Editing a nanobody against a DUF4224 protein

The starting design is a 125-residue nanobody, modelled with its three CDR loops and part of its framework against a largely hydrophobic surface of its target, a DUF4224 domain-containing protein from Oxalobacteraceae. Every structure and binding effect described here is a computed prediction, not a measurement.

Target sequence: MSDLALSDQEVIDLTHYRRAAEQLRVLKEMGVPATRLHDNTVRVLRMHLIHPATMPAAPAPVRKSARK

Starting nanobody: QVQLVESGGGLVQAGGSLRLACIASGRTSSINIMAWFRQAPGKEREFVAAIFPSGDSTYYGESVKGRFTISRDNAKNTVYLQMNRLKPEDTAVYFCAAIVFTIDSGGKPQRYTFWGQGTQVTVSS

Predicted structure:
Amino acid sequence: MSDLALSDQEVIDLTHYRRAAEQLRVLKEMGVPATRLHDNTVRVLRMHLIHPATMPAAPAPVRKSARK
Amino acid sequence: QVQLVESGGGLVQAGGSLRLACIASGRTSSINIMAWFRQAPGKEREFVAAIFPSGDSTYYGESVKGRFTISRDNAKNTVYLQMNRLKPEDTAVYFCAAIVFTIDSGGKPQRYTFWGQGTQVTVSS
Repeated sequence: MSDLALSDQEVIDLTHYRRAAEQLRVLKEMGVPATRLHDNTVRVLRMHLIHPATMPAAPAPVRKSARK
Repeated sequence: QVQLVESGGGLVQAGGSLRLACIASGRTSSINIMAWFRQAPGKEREFVAAIFPSGDSTYYGESVKGRFTISRDNAKNTVYLQMNRLKPEDTAVYFCAAIVFTIDSGGKPQRYTFWGQGTQVTVSS
């Protein structure tokens, strides 16, 4: 479903490449998990664009305490 | 390089509605995804909703699907979260996030996430 994974065009738009090998390279460097499928397309789940591999903890209160 | 300011939180009765707003400033043309997350006391931060630059591509967490709607007003650089049929379990601090995919000065693809300060939503029974 389009709600779960990017379309092929969206992957092209995100990476600026049509070739799967280049798409995978760009996605890896962006920290975005991706899988090359047997039809030579690249699958990217929308949740992996939204949830970075490392999310900061509650960002505001700790930083303000550290400055005071 | 992107600043986010949330507003619209508050105290509301169960069954009620609230509309959160997130105003983006700085390099807003570089933003690829705007999203809302929430964190309740003693729980992990939870994804709520996201909107992609295409304008019609939205994605929701299962616990809020059908009740919450994310939307964008590009003229105001503002993203909204309309929260309907609120429940006590929706009580949390709600954070706006902006996600940027870009090429850095060394020519390398990068992903950056910018966060707002959070706004408290409290739903009383």

Residues are numbered sequentially along each chain, not by an antibody scheme. The target's Ile50, in a short helix, is surrounded by the nanobody's Phe37, Phe47, Ala50, Phe52, Tyr59 and Ile99. CDR3 reaches across to the target's Leu14, Val26 and Met30, while the framework's Trp115 lies against target Met55 and Pro56. Each round edits the best design so far, called the parent sequence, and is compared with it.

The first round puts glutamine in place of Phe101, a CDR3 residue resting on the target's Leu14, Met30, Val32 and Leu49. The variant is predicted to bind worse and is dropped. It has no dependable modelled pose, but a polar amide is probably a poor substitute for a ring among such greasy neighbors.

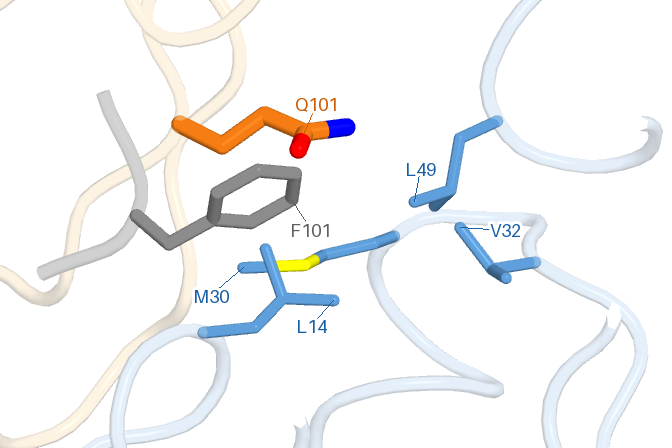
Glutamine in place of Phe101 near target Leu14, Met30, Val32 and Leu49, with the old side chain gray, the new one orange and the target's residues blue. Each close-up shows one of several predicted models, with close polar atoms joined by dashes; the text goes by what most predictions agree on, which may be fewer bonds.

Next comes phenylalanine in place of Pro109, which lies in CDR3 against target Val26, Glu29 and Met30. Predicted binding is about the same, so the parent sequence stays. The ring keeps Val26 and Met30 but not Glu29, and as the pose shifts, the nanobody's Phe101 loses target Val32. The extra bulk seems to be accommodated without adding anything.

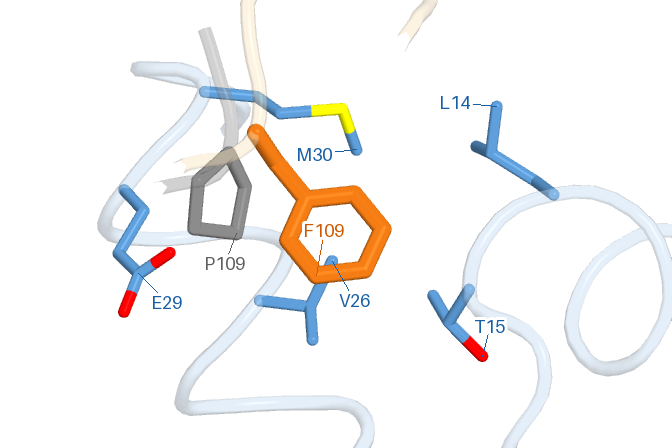
Phenylalanine in place of Pro109, with target Leu14, Val26, Glu29 and Met30.

Round three combines histidine in place of Phe52, phenylalanine in place of Tyr59 and asparagine in place of Thr113. In CDR2, Phe52 touches the target's Arg46, Leu49 and Ile50, and Tyr59 its Asp3, Met47 and Ile50; Thr113, in CDR3, has no lasting contact. The set is computed to be unfavorable and is discarded, its pose uncertain. A more polar ring beside Leu49 and Ile50 could be the cost, though the three edits cannot be separated.

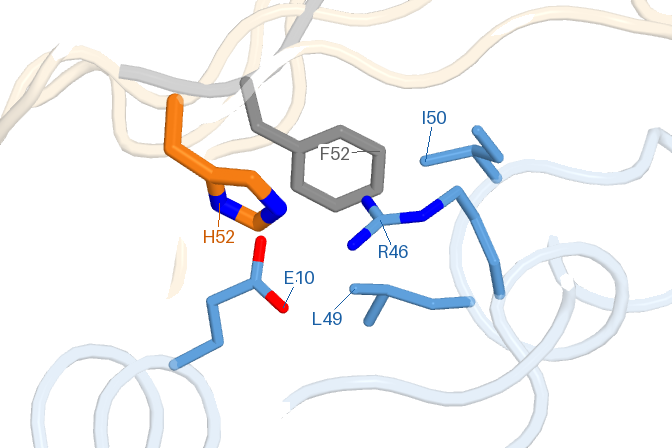
Histidine in place of Phe52, with target Arg46, Leu49 and Ile50.

Valine in place of Arg111 then shortens a CDR3 side chain that leans on the target's Pro52. This is a predicted loss, and arginine stays. No reliable pose shows why, but valine has neither arginine's reach nor its hydrogen-bonding tip.

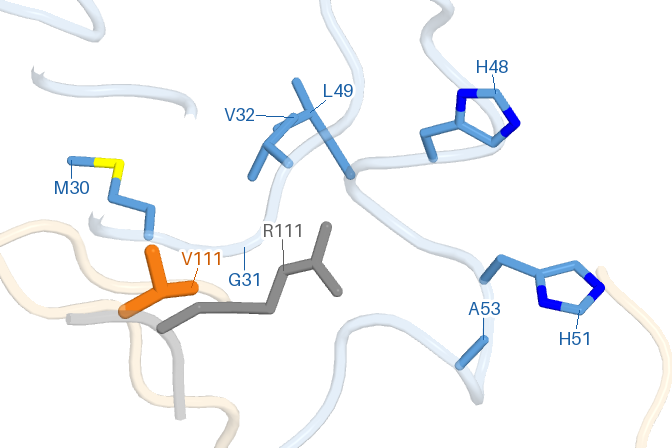
Valine in place of Arg111, with target Met30, Val32, Leu49 and His51.

Round five brings asparagine in place of Ser30 in CDR1, with lysine in place of Gln110 and tyrosine in place of Thr113 in CDR3. Gln110 grazes target Met30, and the other two make no consistent contact. By the score the variant is level with the parent sequence, which is retained. Tyr113 hydrogen-bonds to the backbone of target Ile50 and His51 and rests on Pro52, while the other new residues change little. The pose also moves and Phe101 loses target Val32, perhaps offsetting the new bonds.

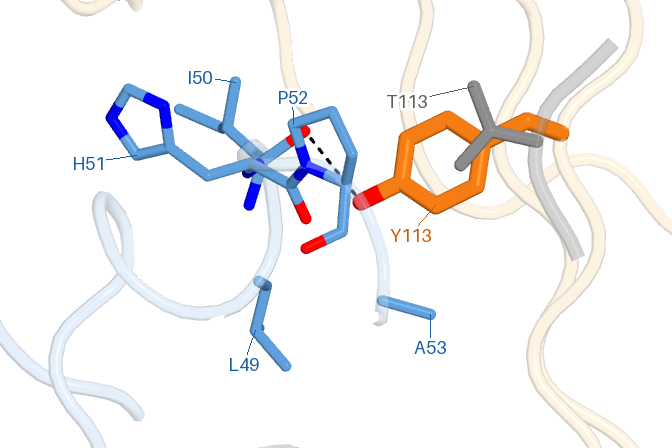
Tyrosine in place of Thr113, with target Ile50, His51 and Pro52.

Round six edits CDR2, with phenylalanine in place of Pro53, leucine in place of Gly55 and tryptophan in place of Tyr59. Only Tyr59 has steady contacts beforehand, with target Asp3, Met47 and Ile50. The variant is predicted to bind better and becomes the parent sequence. Trp59 meets target Arg46 and Ile50, Leu55 lies against Glu10, and Phe53 finds no steady partner.

The pose shifts too. The nanobody's Ala50 leaves target Ile50, Phe52 trades target Arg46 and Leu49 for Glu10 and Leu14, and Ser54 gains a hydrogen bond to target Asp13. Engaging this helix near the target's N-terminus may explain the gain, but no single edit can be credited.

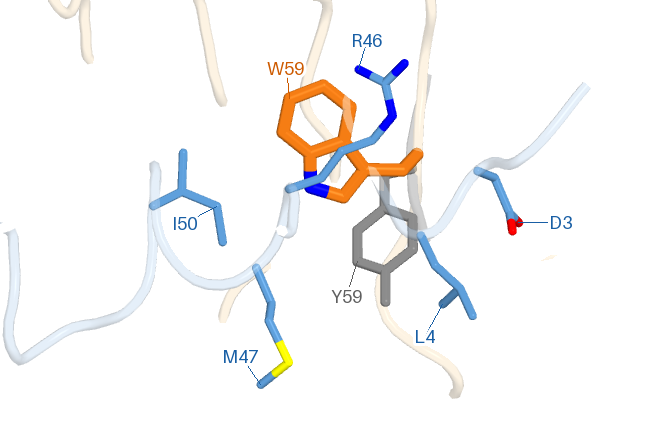
Tryptophan in place of Tyr59, with target Asp3, Arg46, Met47 and Ile50.

Leucine in place of Ile99 follows, at a CDR3 position that now touches the target's Met55. The edit is computed to be favorable and is carried forward. Leucine keeps that contact, and the nanobody's Arg111 gains a hydrogen bond to the backbone of target Leu49. Moving the side chain's branch one carbon outward may let the loop settle more comfortably.

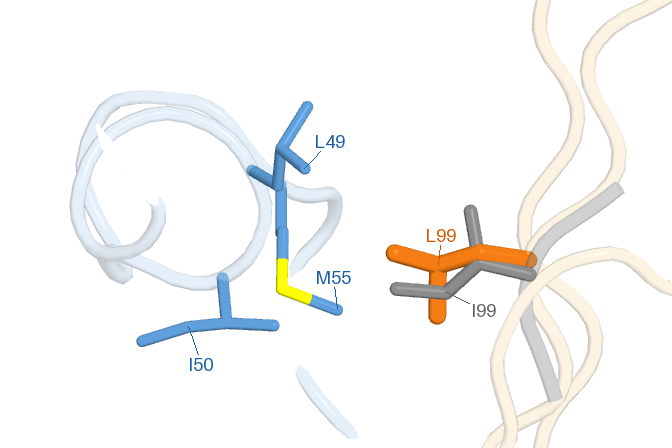
Leucine in place of Ile99, with target Leu49, Ile50 and Met55.

Round eight tries leucine in place of Phe52, isoleucine in place of Leu99 and glutamine in place of Arg111. Phe52 covers target Leu6, Glu10 and Leu14, Leu99 touches Met55, and Arg111 lies on Met30 while bonding to the Leu49 backbone. The variant is predicted to bind more weakly and is set aside. In a shifted pose, Leu52 misses target Leu14, Ile99 moves to Ile50, and Gln111 only brushes Met30 and Leu49, without the hydrogen bond. Phe101 also loses Leu49. The cost may be spread over several of these changes.

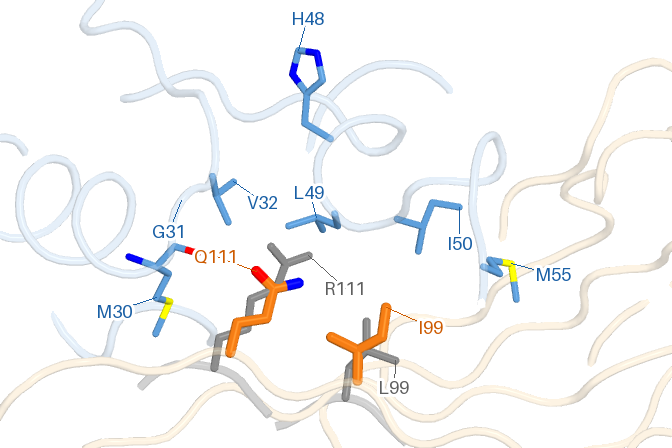
Glutamine in place of Arg111 and isoleucine in place of Leu99, with target Met30, Leu49, Ile50 and Met55.

CDR3 next receives asparagine in place of Ile103, glutamate in place of Pro109 and tyrosine in place of Gln110. Ile103 sits on target His16 and Val26, Pro109 on Val26, Glu29 and Met30, and Gln110 at the edge of Met30. The result is a large predicted loss, with no trustworthy pose, and none of the edits is kept. One suspect is the negative charge brought close to the target's Glu29, though it is not tested alone.

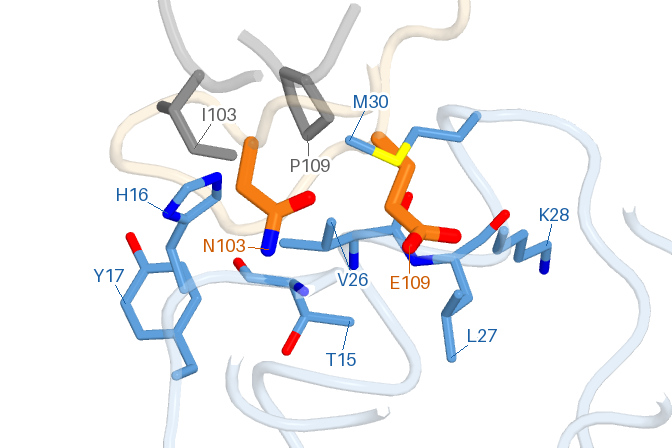
Glutamate in place of Pro109 and asparagine in place of Ile103, laid onto the parent sequence's pose beside target His16, Val26 and Met30.

Glycine in place of Ile103 removes the side chain from target His16 and Val26 altogether. Predicted binding hardly changes, and the parent sequence stands. Glycine only skims that area. Elsewhere, the nanobody's Asn32, Phe52 and Leu55 pick up target Leu14, Asp13 and Gln9 respectively, while Ile33 loses target Leu49 and Ser57 its hydrogen bond to target Arg46. The isoleucine appears dispensable, perhaps because the interface can readjust.

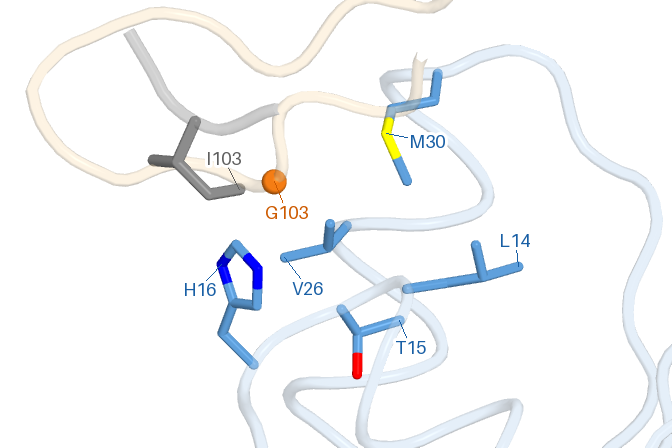
Glycine in place of Ile103, with target Leu14, His16, Val26 and Met30.

Round eleven puts phenylalanine in place of Trp59, which rests on target Arg46 and Ile50. This variant is predicted to bind more tightly and takes over as the parent sequence. The smaller ring keeps both contacts and adds Met47, suggesting that it fits this helix better than tryptophan does. Around it, Phe52 returns to target Arg46 from Glu10 and Leu14, Asn32 reaches Leu14, Ser54 meets Glu10, and Ser57 gives up its bond to Arg46.

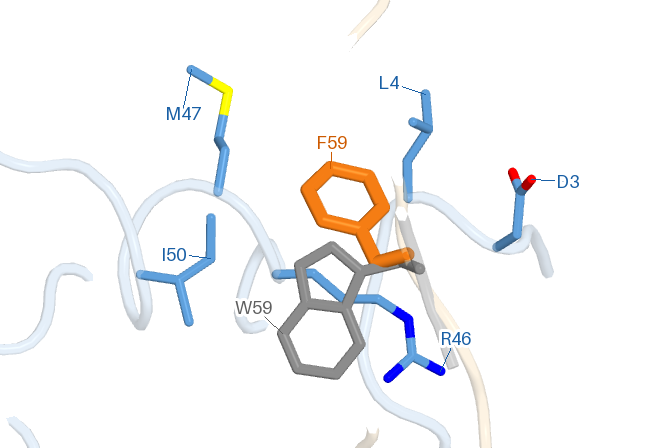
Phenylalanine in place of Trp59, with target Arg46, Met47 and Ile50.

Isoleucine in place of Pro109 revisits the contact with target Val26, Glu29 and Met30. It is predicted to bind far worse, yields no convincing pose and is dropped. Phenylalanine was tolerated here in an earlier parent sequence, so size alone is an unlikely cause. Isoleucine's branch next to the backbone might disturb the loop's shape.

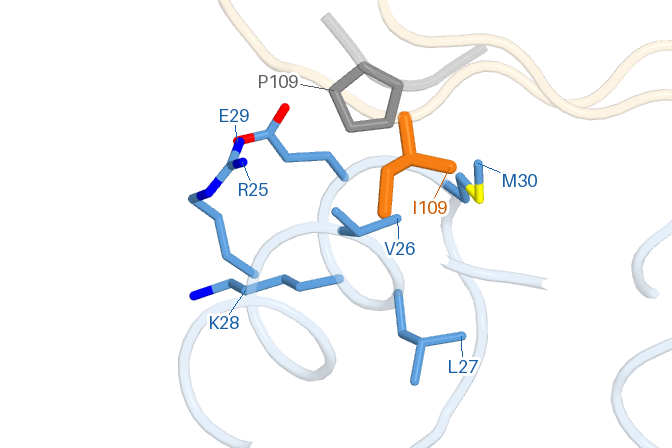
Isoleucine in place of Pro109, laid onto the parent sequence's pose beside target Val26, Glu29 and Met30.

Tyrosine in place of Phe59 adds a hydroxyl to the ring lying on target Arg46, Met47 and Ile50. The edit is computed to be roughly neutral, and phenylalanine stays. The contacts are unchanged, so the ring itself probably does the work.

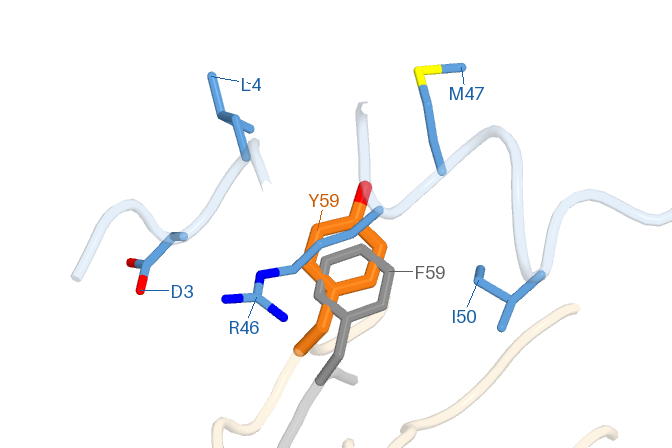
Tyrosine in place of Phe59, with target Arg46, Met47 and Ile50.

Round fourteen places proline in place of Phe101, which now touches target Leu14, Met30 and Leu49 and hydrogen-bonds through its backbone to His16. The variant is far inferior by the score and is discarded, with no settled pose. As with glutamine, losing the aromatic ring is a likely cause, and proline also constrains the backbone and lacks an amide hydrogen to donate.

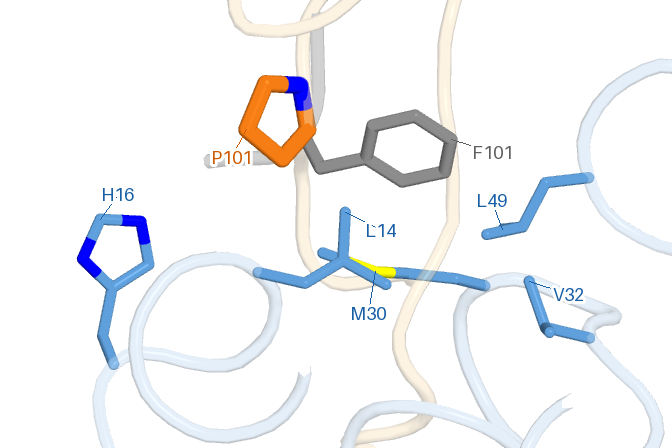
Proline in place of Phe101, laid onto the parent sequence's pose beside target Leu14, His16, Met30 and Leu49.

Another round joins histidine in place of Ser54, tyrosine in place of Phe59 and leucine in place of Phe101. Ser54 touches target Glu10 and hydrogen-bonds to Asp13, while the two rings hold the contacts just described. The combination is computed to be strongly unfavorable and is not kept; its pose is unresolved. Since Tyr59 alone was neutral, suspicion falls on crowding at position 54, the lost ring at 101, or both.

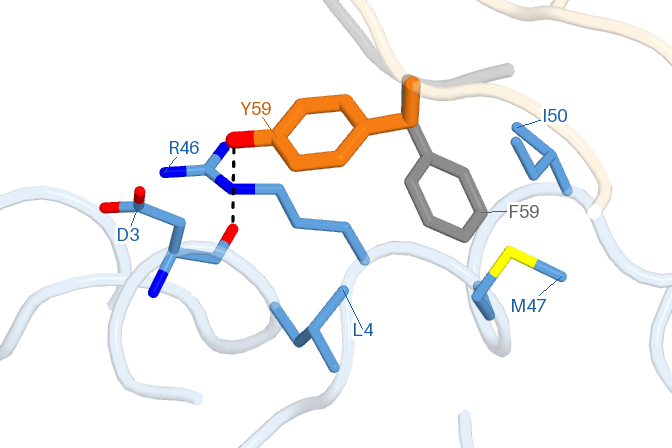
Tyrosine in place of Phe59, one of this round's edits, with target Arg46, Met47 and Ile50.

Round sixteen tries tyrosine in place of Ser57, a CDR2 residue that now hydrogen-bonds to the target's Glu10. It is predicted to bind worse, so serine remains. Tyrosine bonds to the backbone of target Asp3 and lies against Asp3 and Arg46, but gives up Glu10. The short bond to a charged partner may be worth more than these replacements.

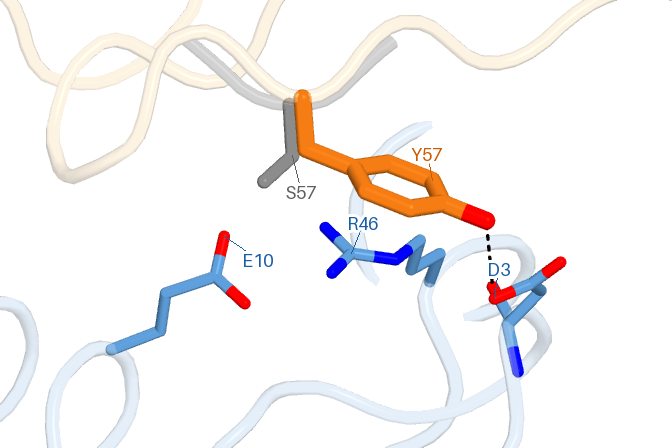
Tyrosine in place of Ser57, with target Asp3, Glu10 and Arg46.

The best design overall comes from round eleven. It carries phenylalanine in place of Pro53, leucine in place of Gly55, phenylalanine in place of Tyr59 and leucine in place of Ile99. It is predicted to bind far better than the start, although confidence in its modelled interface is only moderate.

Final nanobody: QVQLVESGGGLVQAGGSLRLACIASGRTSSINIMAWFRQAPGKEREFVAAIFFSLDSTFYGESVKGRFTISRDNAKNTVYLQMNRLKPEDTAVYFCAALVFTIDSGGKPQRYTFWGQGTQVTVSS

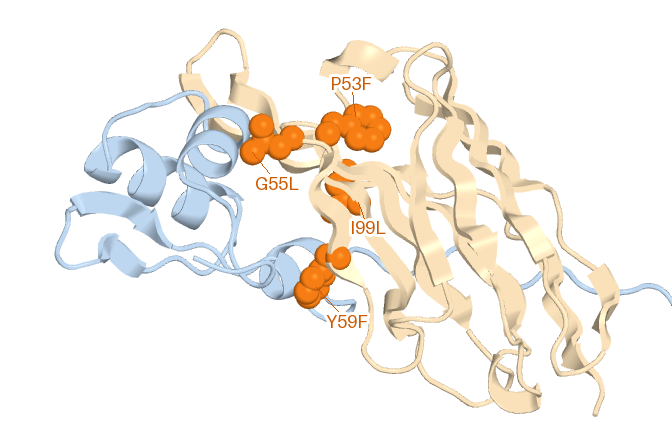
The whole final complex, with the target pale blue, the nanobody pale orange and the side chains that differ from the start as orange spheres.

Against this target, the predictions favor hydrophobic cover with a few well-placed hydrogen bonds. The nanobody's Phe101 spans target Leu14, Met30 and Leu49, and every variant replacing it fares worse. The target's Arg46, Met47 and Ile50 suit phenylalanine or tyrosine at nanobody position 59 over tryptophan, with Phe37, Phe47 and Phe52 alongside. Target Met55 suits leucine at 99. Arginine at 111 reaches the target backbone at Met30 and Leu49, and serines at 54 and 57 bond to target Asp13 and Glu10, although the evidence for Ser54 is indirect.

Position 103 tolerates losing its side chain, and 109 accepts proline or, in the starting design, phenylalanine. The predictions argue against glutamine or proline at 101, isoleucine at 109, valine at 111 and tyrosine at 57 and, less certainly, against a negative charge beside the target's Glu29.